Our target was a thiamine-binding protein domain-containing protein from Bacteroidota.

Target sequence: MEKQVTAEMSFFPVQTGDYKSEINKAIEIIRGFNLEYKIGLLSTTVRGDQTLIFKMVYKVFSSMDEQCKFVLSVKYSNLPL

Starting antibody Fv, each chain numbered sequentially: VH: QVQLVQSGAEVKKPGSSVKVSCKASGGTLRGSFFSWVRQAPGQGLEWMGWIQFLYGVTNYAQKFQGRVIITADESSNTAYMELNSLKSEDTAVYYCAKNNLPSSPHDEIGTFAIPGIWGQGTMVTVSS VL: DIVLTQTPLSLPVSLGDQASISCRSSQSVLFFDGEYYFHWYLQKPGQSPKLLIYKVSNRFSGVPDRFSGSGSGTDFTLKISRVEAEDLGVYFCSQVDRSARETFGAGTKLELK

In silico complex, binder last:
Amino acid sequence: MEKQVTAEMSFFPVQTGDYKSEINKAIEIIRGFNLEYKIGLLSTTVRGDQTLIFKMVYKVFSSMDEQCKFVLSVKYSNLPL
Amino acid sequence: QVQLVQSGAEVKKPGSSVKVSCKASGGTLRGSFFSWVRQAPGQGLEWMGWIQFLYGVTNYAQKFQGRVIITADESSNTAYMELNSLKSEDTAVYYCAKNNLPSSPHDEIGTFAIPGIWGQGTMVTVSS
Amino acid sequence: DIVLTQTPLSLPVSLGDQASISCRSSQSVLFFDGEYYFHWYLQKPGQSPKLLIYKVSNRFSGVPDRFSGSGSGTDFTLKISRVEAEDLGVYFCSQVDRSARETFGAGTKLELK
Repeated sequence: MEKQVTAEMSFFPVQTGDYKSEINKAIEIIRGFNLEYKIGLLSTTVRGDQTLIFKMVYKVFSSMDEQCKFVLSVKYSNLPL
Repeated sequence: QVQLVQSGAEVKKPGSSVKVSCKASGGTLRGSFFSWVRQAPGQGLEWMGWIQFLYGVTNYAQKFQGRVIITADESSNTAYMELNSLKSEDTAVYYCAKNNLPSSPHDEIGTFAIPGIWGQGTMVTVSS
Repeated sequence: DIVLTQTPLSLPVSLGDQASISCRSSQSVLFFDGEYYFHWYLQKPGQSPKLLIYKVSNRFSGVPDRFSGSGSGTDFTLKISRVEAEDLGVYFCSQVDRSARETFGAGTKLELK
């Protein structure tokens, strides 16, 4: 079953002096999925299939967990595109 | 120079399953998606689904949901499509195709994978 | 679901003719990047399909410049400025939706008169 989800994601590395490098790593993971996205000043918006969106968010968390300490904030919406 | 080589033709009975392989050689599979498309004799193309090679994330056409399983094996650079509960209507040539994400977005806006090269096709005949 | 309607289904030509193939989509899908993910393929007899045009108007590597694509919204066109024998075969349009699922048109057979 196809279901569209929008995720607004904010990735906040902590306890590092090179926070922009860590943000870029997180963004590159998002780019590895077949989803449309838009990188904003404060957050990244990603749209697509529900299964892909949740798998993408899991992959961002699990991959960055090996890189740094962070807070990842995600808002999900099922509103029409 | 990337090439896709598929497994050989198969003859199957109704109710059985088939698993077609698609091996990639040359180039990198990073950022690759493998799509499966079939074509019944004298008919058009029908998209079945894709798999994101490295992460194993799949996306299936609704028509095949529950009957198709697409997998990938990174160690052998091979994608697989398994179709279960075969019917005579499933007689077709099954193609794999490698789709790639663009190398880099120029703006802050991402894009979908673009189509690429196709395998040679695998004829699957379902008959009693 | 997207439905693609190709016209004509058969296009008889003489070598050297211009050819024009239309594909109409049931849905206009414009993505964040301002692009339609609308593609054209050629399948020659006995061969697998090959990509010609991606994202409406971009020629794939090795595709001659006599092929051009255009369109927006729901109406898309493939043109061949001078048909050569190697261009004969079946042309398919396709469109990718917001769930990254692909739909194909029924095909247009380009054949000699």

The structures and binding effects you will see were computed rather than measured, and they may be mistaken.

## Round 1: light 31

We began with light F31H in CDR-L1, and the modelled interface deteriorated sharply. The phenylalanine had rested against target E36, whereas the histidine variant could not be placed reliably at all. Perhaps the smaller, more polar ring covered that glutamate poorly. The starting antibody remained the working design.

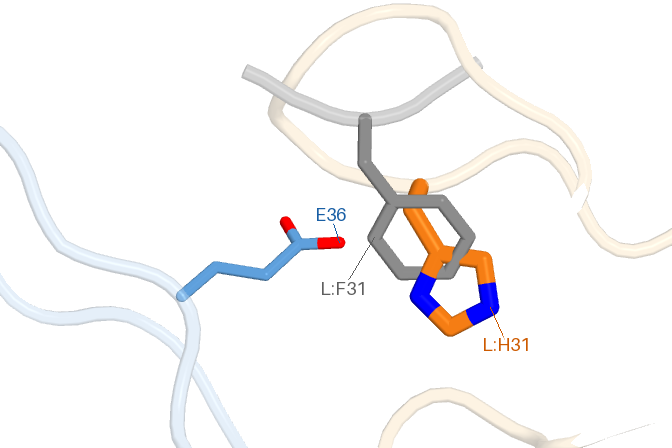
Light F31H beside target E36, with the old side chain gray, the new one orange and the target blue. In every panel, a dashed line is a polar contact in that particular model; the description keeps to bonds found in a majority of the models.

## Round 2: light 32 and 99

Light F32Y in CDR-L1, paired with light S99R in CDR-L3, was computed to be highly unfavorable. Light F32 had lain across target E36, Y37, K38 and R47, and light S99 had hydrogen-bonded to target E2 and Q4. Both replacements added bulk, but without a trustworthy pose we could not single out either. Neither was kept.

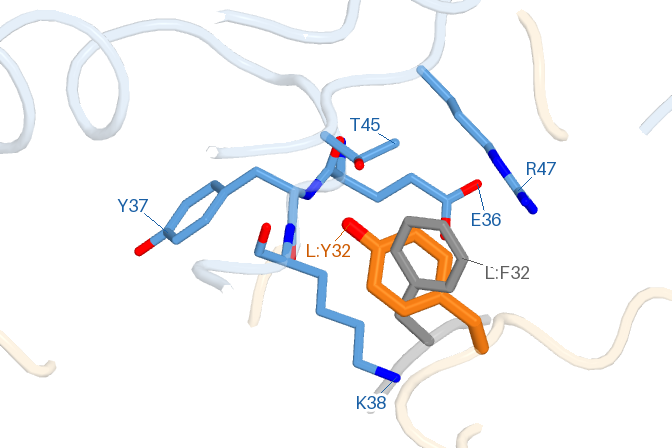
Light F32Y overlaid on the earlier pose, with target E36, Y37, K38, T45 and R47.

## Round 3: heavy 112 and 113

With heavy F112P and A113S in CDR-H3, the modelled interface improved. Proline touched only target E36, where phenylalanine had also covered N34 and L35. Serine preserved the backbone hydrogen bond to target N34 and added another through its side chain. That bond may have helped, as may proline's stiffening of the loop. Both mutations entered the working design.

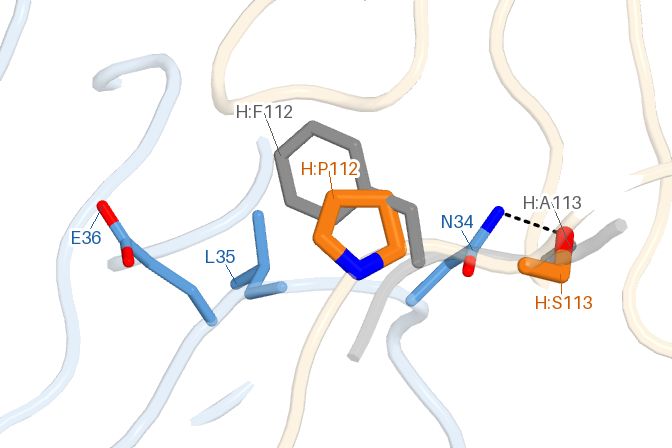
Heavy F112P and A113S with target N34, L35 and E36.

## Round 4: light 98

Next came light R98D in CDR-L3, and the modelled interface deteriorated severely. Arginine had formed a salt bridge with target E36, despite lying near the positive target R47. The aspartate variant had no dependable pose. Reversing the charge probably turned attraction to E36 into repulsion, and we kept arginine.

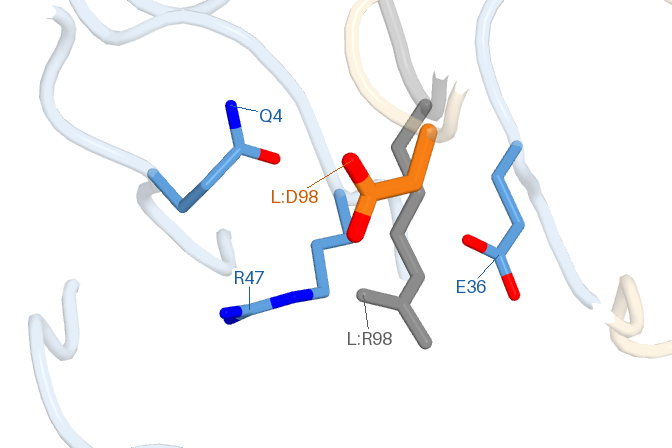
Light R98D with target Q4, E36 and R47.

## Round 5: heavy 108

Heavy E108G in CDR-H3 was computed to be favorable and was carried forward. Notice that both residues made the same backbone-to-backbone hydrogen bond with target I39, so this strand pairing needed no side chain. Heavy L101 gained contact with target R31, while a few contacts elsewhere disappeared. Glycine may have let the loop settle more easily, though the contacts alone did not explain the gain.

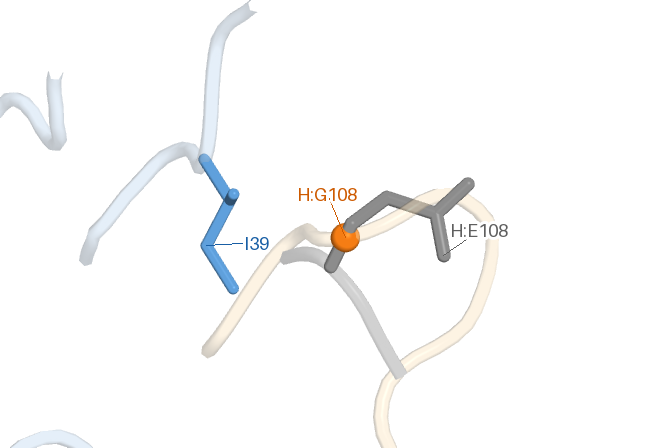
Heavy E108G beside target I39.

## Round 6: heavy 33 and 113, light 98

The combination of heavy F33S in CDR-H1, heavy S113N and light R98S made the modelled interface deteriorate steeply, and was discarded. Heavy 33 lost its packing on target G32, and both heavy replacements merely grazed target N34. Light 98 exchanged its salt bridge for a hydrogen bond to target Q4. Any of these losses could have mattered.

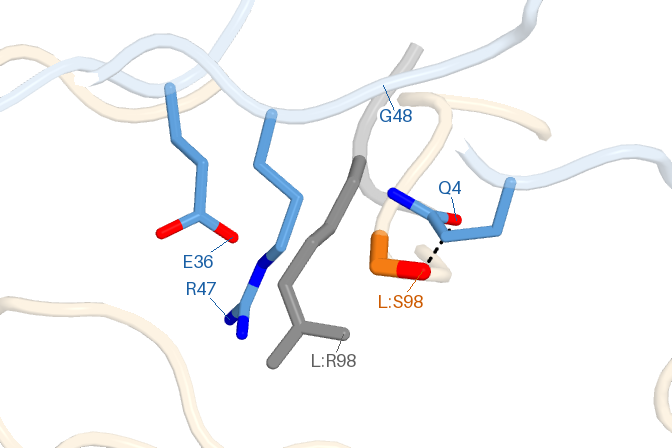
Light R98S with target Q4, E36, R47 and G48.

## Round 7: heavy 57

Heavy V57T in CDR-H2 was computed to be unfavorable. Threonine still met target F33, as valine had, although heavy L101 lost contact with target R31. The shapes are similar, so a hydroxyl probably suited that aromatic neighbor less well than a methyl. Valine stayed.

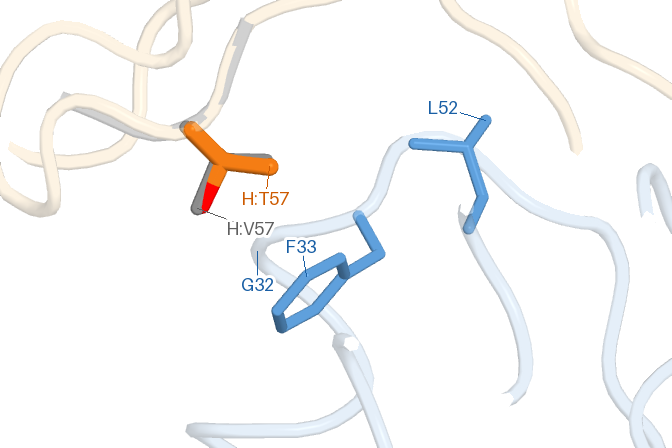
Heavy V57T with target G32, F33 and L52.

## Round 8: heavy 112, light 32

When heavy P112L was joined by light F32E, the modelled interface deteriorated greatly. Leucine actually packed against target N34, which proline had only brushed. Glutamate, however, gave up the ring's contacts with target Y37, K38, T45 and R47 and brought negative charge near E36. That made it the likelier culprit, though it was not tested alone. We dropped both.

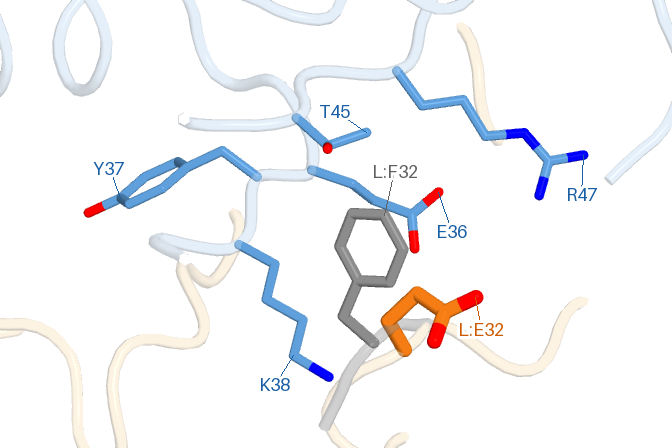
Light F32E with target E36, Y37, K38, T45 and R47.

## Round 9: heavy 102 and 110

Heavy P102V and G110H, both in CDR-H3, were computed to be strongly unfavorable and were set aside. Position 102 lost its backbone hydrogen bond to target R31. Histidine retained glycine's backbone pairing with target Y37 and even added packing and a hydrogen bond there. Those extra contacts may have come at the expense of the loop's shape.

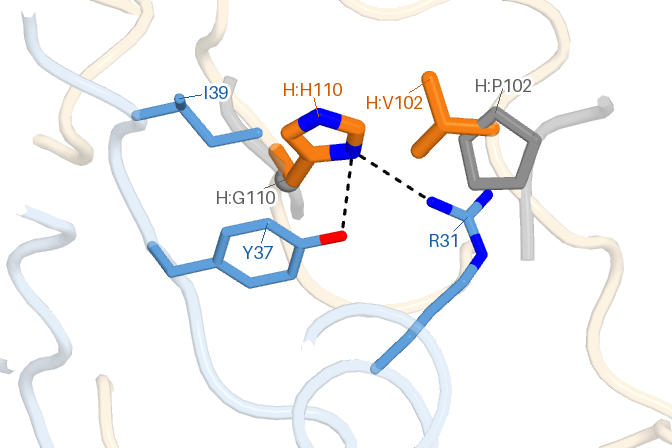
Heavy G110H and P102V with target R31, Y37 and I39.

## Round 10: heavy 50 and 108, light 98

Under heavy W50S in CDR-H2, heavy G108K and light R98E, the modelled interface deteriorated drastically. No credible pose emerged. The mutations removed a tryptophan covering target F33, N34 and L52, put a long side chain at the pairing with target I39, and again reversed the charge facing target E36. Their effects were inseparable, and none was retained.

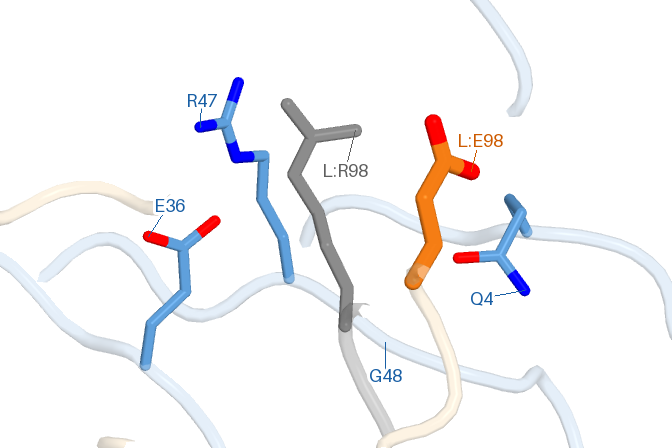
Light R98E overlaid on the earlier pose, with target Q4, E36, R47 and G48.

## Round 11: heavy 31, 52 and 55

Heavy G31N in CDR-H1 arrived with heavy Q52N and Y55F in CDR-H2, and the modelled interface improved. Glycine had made no lasting contact, but asparagine hydrogen-bonded to both the backbone and side chain of target E28. Position 52 stayed against target G32. Without its hydroxyl, the ring at 55 extended its contact from target G32 to E28, I29 and K59. Better coverage of this helical surface plausibly helped, and all three joined the working design.

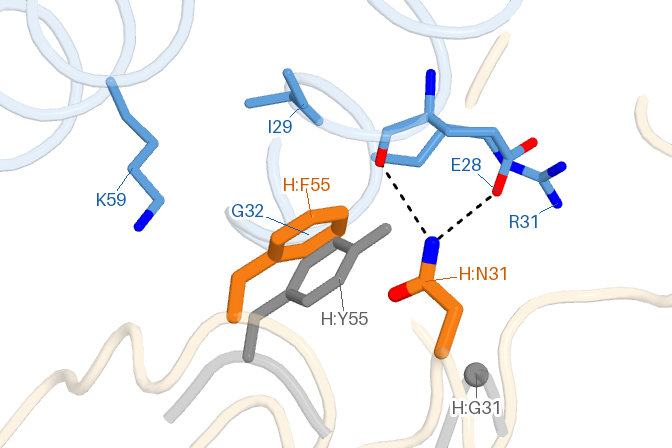
Heavy Y55F and G31N with target E28, I29, R31, G32 and K59.

## Round 12: heavy 55 and 109, light 31

Taken together, heavy F55L, heavy I109Y in CDR-H3 and light F31Y were computed to be unfavorable. Leucine reached only target G32, and heavy N31 lost its bond to the backbone of target E28. The tyrosine at heavy 109 gained packing on target K38, while the one at light 31 maintained contact with E36. Reduced helix coverage may have outweighed the gains, and the set was dropped.

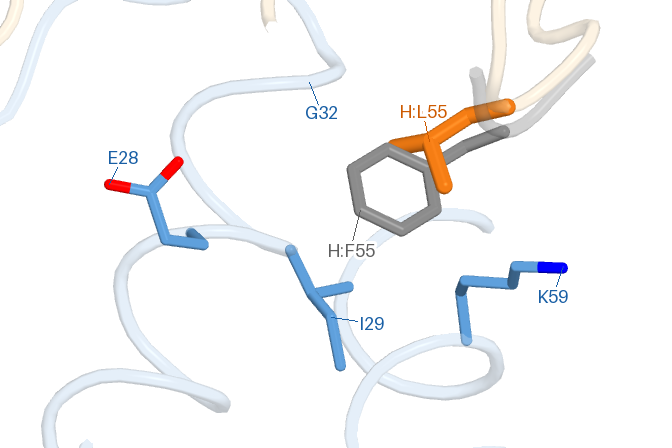
Heavy F55L with target E28, I29, G32 and K59.

## Round 13: heavy 31, 33 and 55

With heavy N31D, F33Y and F55L, the modelled interface deteriorated heavily. Aspartate formed a salt bridge with target R31, but faced target E28 with like charge instead of hydrogen bonds. Tyrosine traded packing on target G32 for hydrogen bonds, and leucine again covered less helix. The new polar contacts apparently could not compensate, so the working design stood.

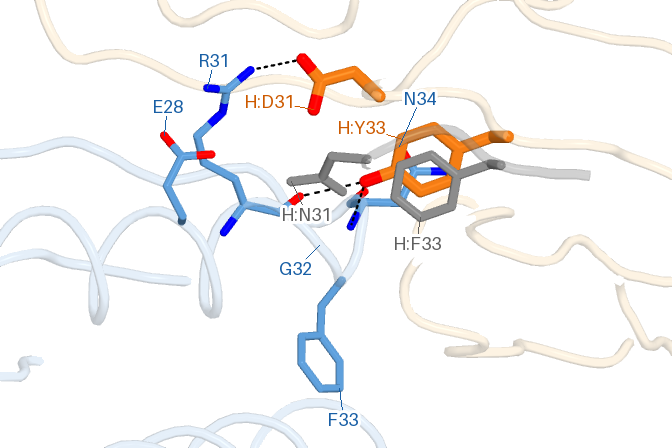
Heavy F33Y and N31D with target E28, R31, G32, F33 and N34.

## Round 14: heavy 31 and 111

Heavy N31V, with heavy T111Y in CDR-H3, was computed to be very unfavorable. Valine could not reproduce asparagine's hydrogen bonds to target E28, and tyrosine, like threonine before it, only skimmed the target loop around E36. The lost bonds offered one explanation, although the added bulk could also have contributed. Both were left behind.

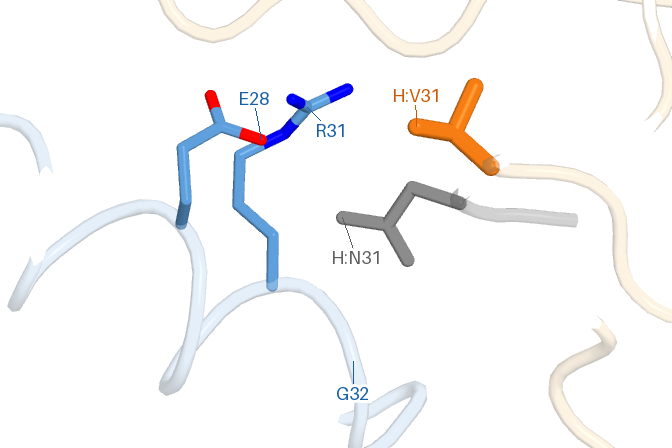
Heavy N31V with target E28, R31 and G32.

## Round 15: heavy 105

Heavy P105V in CDR-H3 left the modelled interface essentially unchanged. Neither residue made sustained contact with the target, which probably explained the indifference. Proline remained.

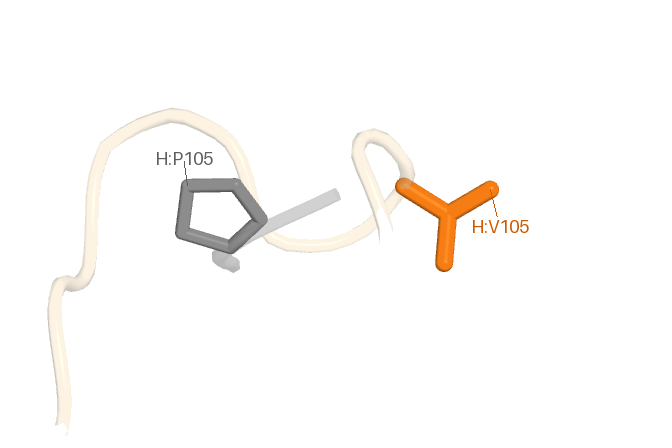
Heavy P105V, with the old binder overlaid on the new pose and no target residue near enough to draw.

## Round 16: light 27, 31 and 32

For light Q27Y, F31Y and F32Y, all in CDR-L1, the computed effect was unfavorable. Position 27 stayed clear of the target. The other rings preserved their packing, and light Y32 added a hydrogen bond to target R47. Elsewhere, however, light R98 lost its packing on target R47, and backbone bonds to target E28 and D49 vanished. The hydroxyls may have shifted the fit, and we kept none of these mutations.

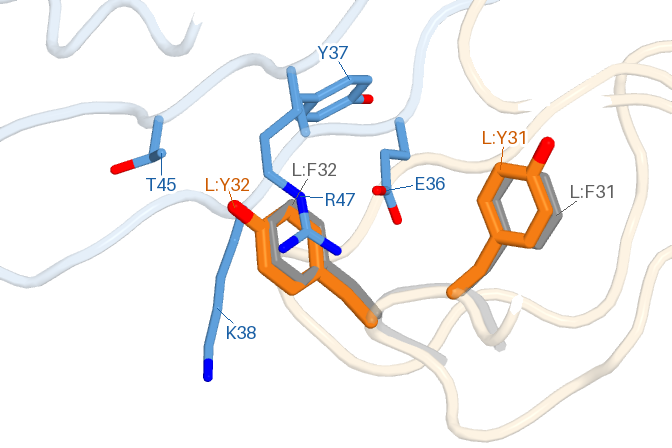
Light F32Y and F31Y with target E36, Y37, K38, T45 and R47.

## Round 17: light 99

On introducing light S99Y, we saw the modelled interface deteriorate. Serine had by then been hydrogen-bonding to the backbone and side chain of target D49. Tyrosine spread across target E2, K3, Q4 and D49 but lost those bonds. The broader contact seemed a poor substitute, and serine stayed.

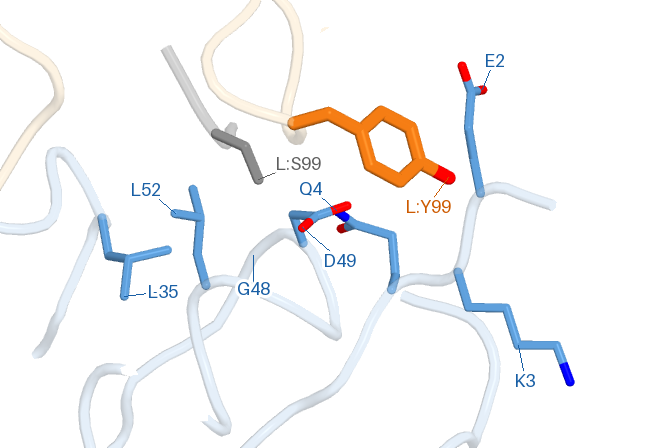
Light S99Y with target E2, K3, Q4, L35, G48, D49 and L52.

## What this target wants

The best design was the one from round 11, carrying heavy G31N, Q52N, Y55F, E108G, F112P and A113S with the original light chain. Its modelled interface was confidently placed and greatly improved over the start.

Final sequences: VH: QVQLVQSGAEVKKPGSSVKVSCKASGGTLRNSFFSWVRQAPGQGLEWMGWINFLFGVTNYAQKFQGRVIITADESSNTAYMELNSLKSEDTAVYYCAKNNLPSSPHDGIGTPSIPGIWGQGTMVTVSS VL: DIVLTQTPLSLPVSLGDQASISCRSSQSVLFFDGEYYFHWYLQKPGQSPKLLIYKVSNRFSGVPDRFSGSGSGTDFTLKISRVEAEDLGVYFCSQVDRSARETFGAGTKLELK

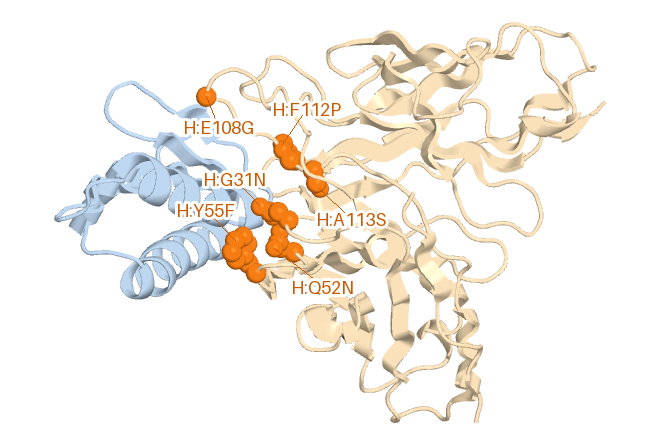
The final complex, with the target pale blue, the binder pale orange and the changed side chains as orange spheres.

So what did the predictions favor? Along the target surface from E28 to N34, they favored a neutral hydrogen-bond donor at heavy 31, aromatic rings at heavy 33, 50 and 55, and nonpolar valine at heavy 57. In CDR-H3, they favored glycines at 108 and 110 pairing with the target strand, prolines at 102 and 112, and a small hydroxyl at 113 for target N34. On the light chain, they favored phenylalanines at 31 and 32 and arginine at 98 around target E36, with serine at 99 and the unmutated R101 engaging target D49.

The predictions argued against negative charge facing target E28 or E36, against shrinking the interface rings, and against trading well-placed hydrogen bonds for bulk. Many of these preferences came from grouped mutations, so the firmest were those tested alone: glycine at heavy 108, valine at heavy 57, and phenylalanine, arginine and serine at light 31, 98 and 99.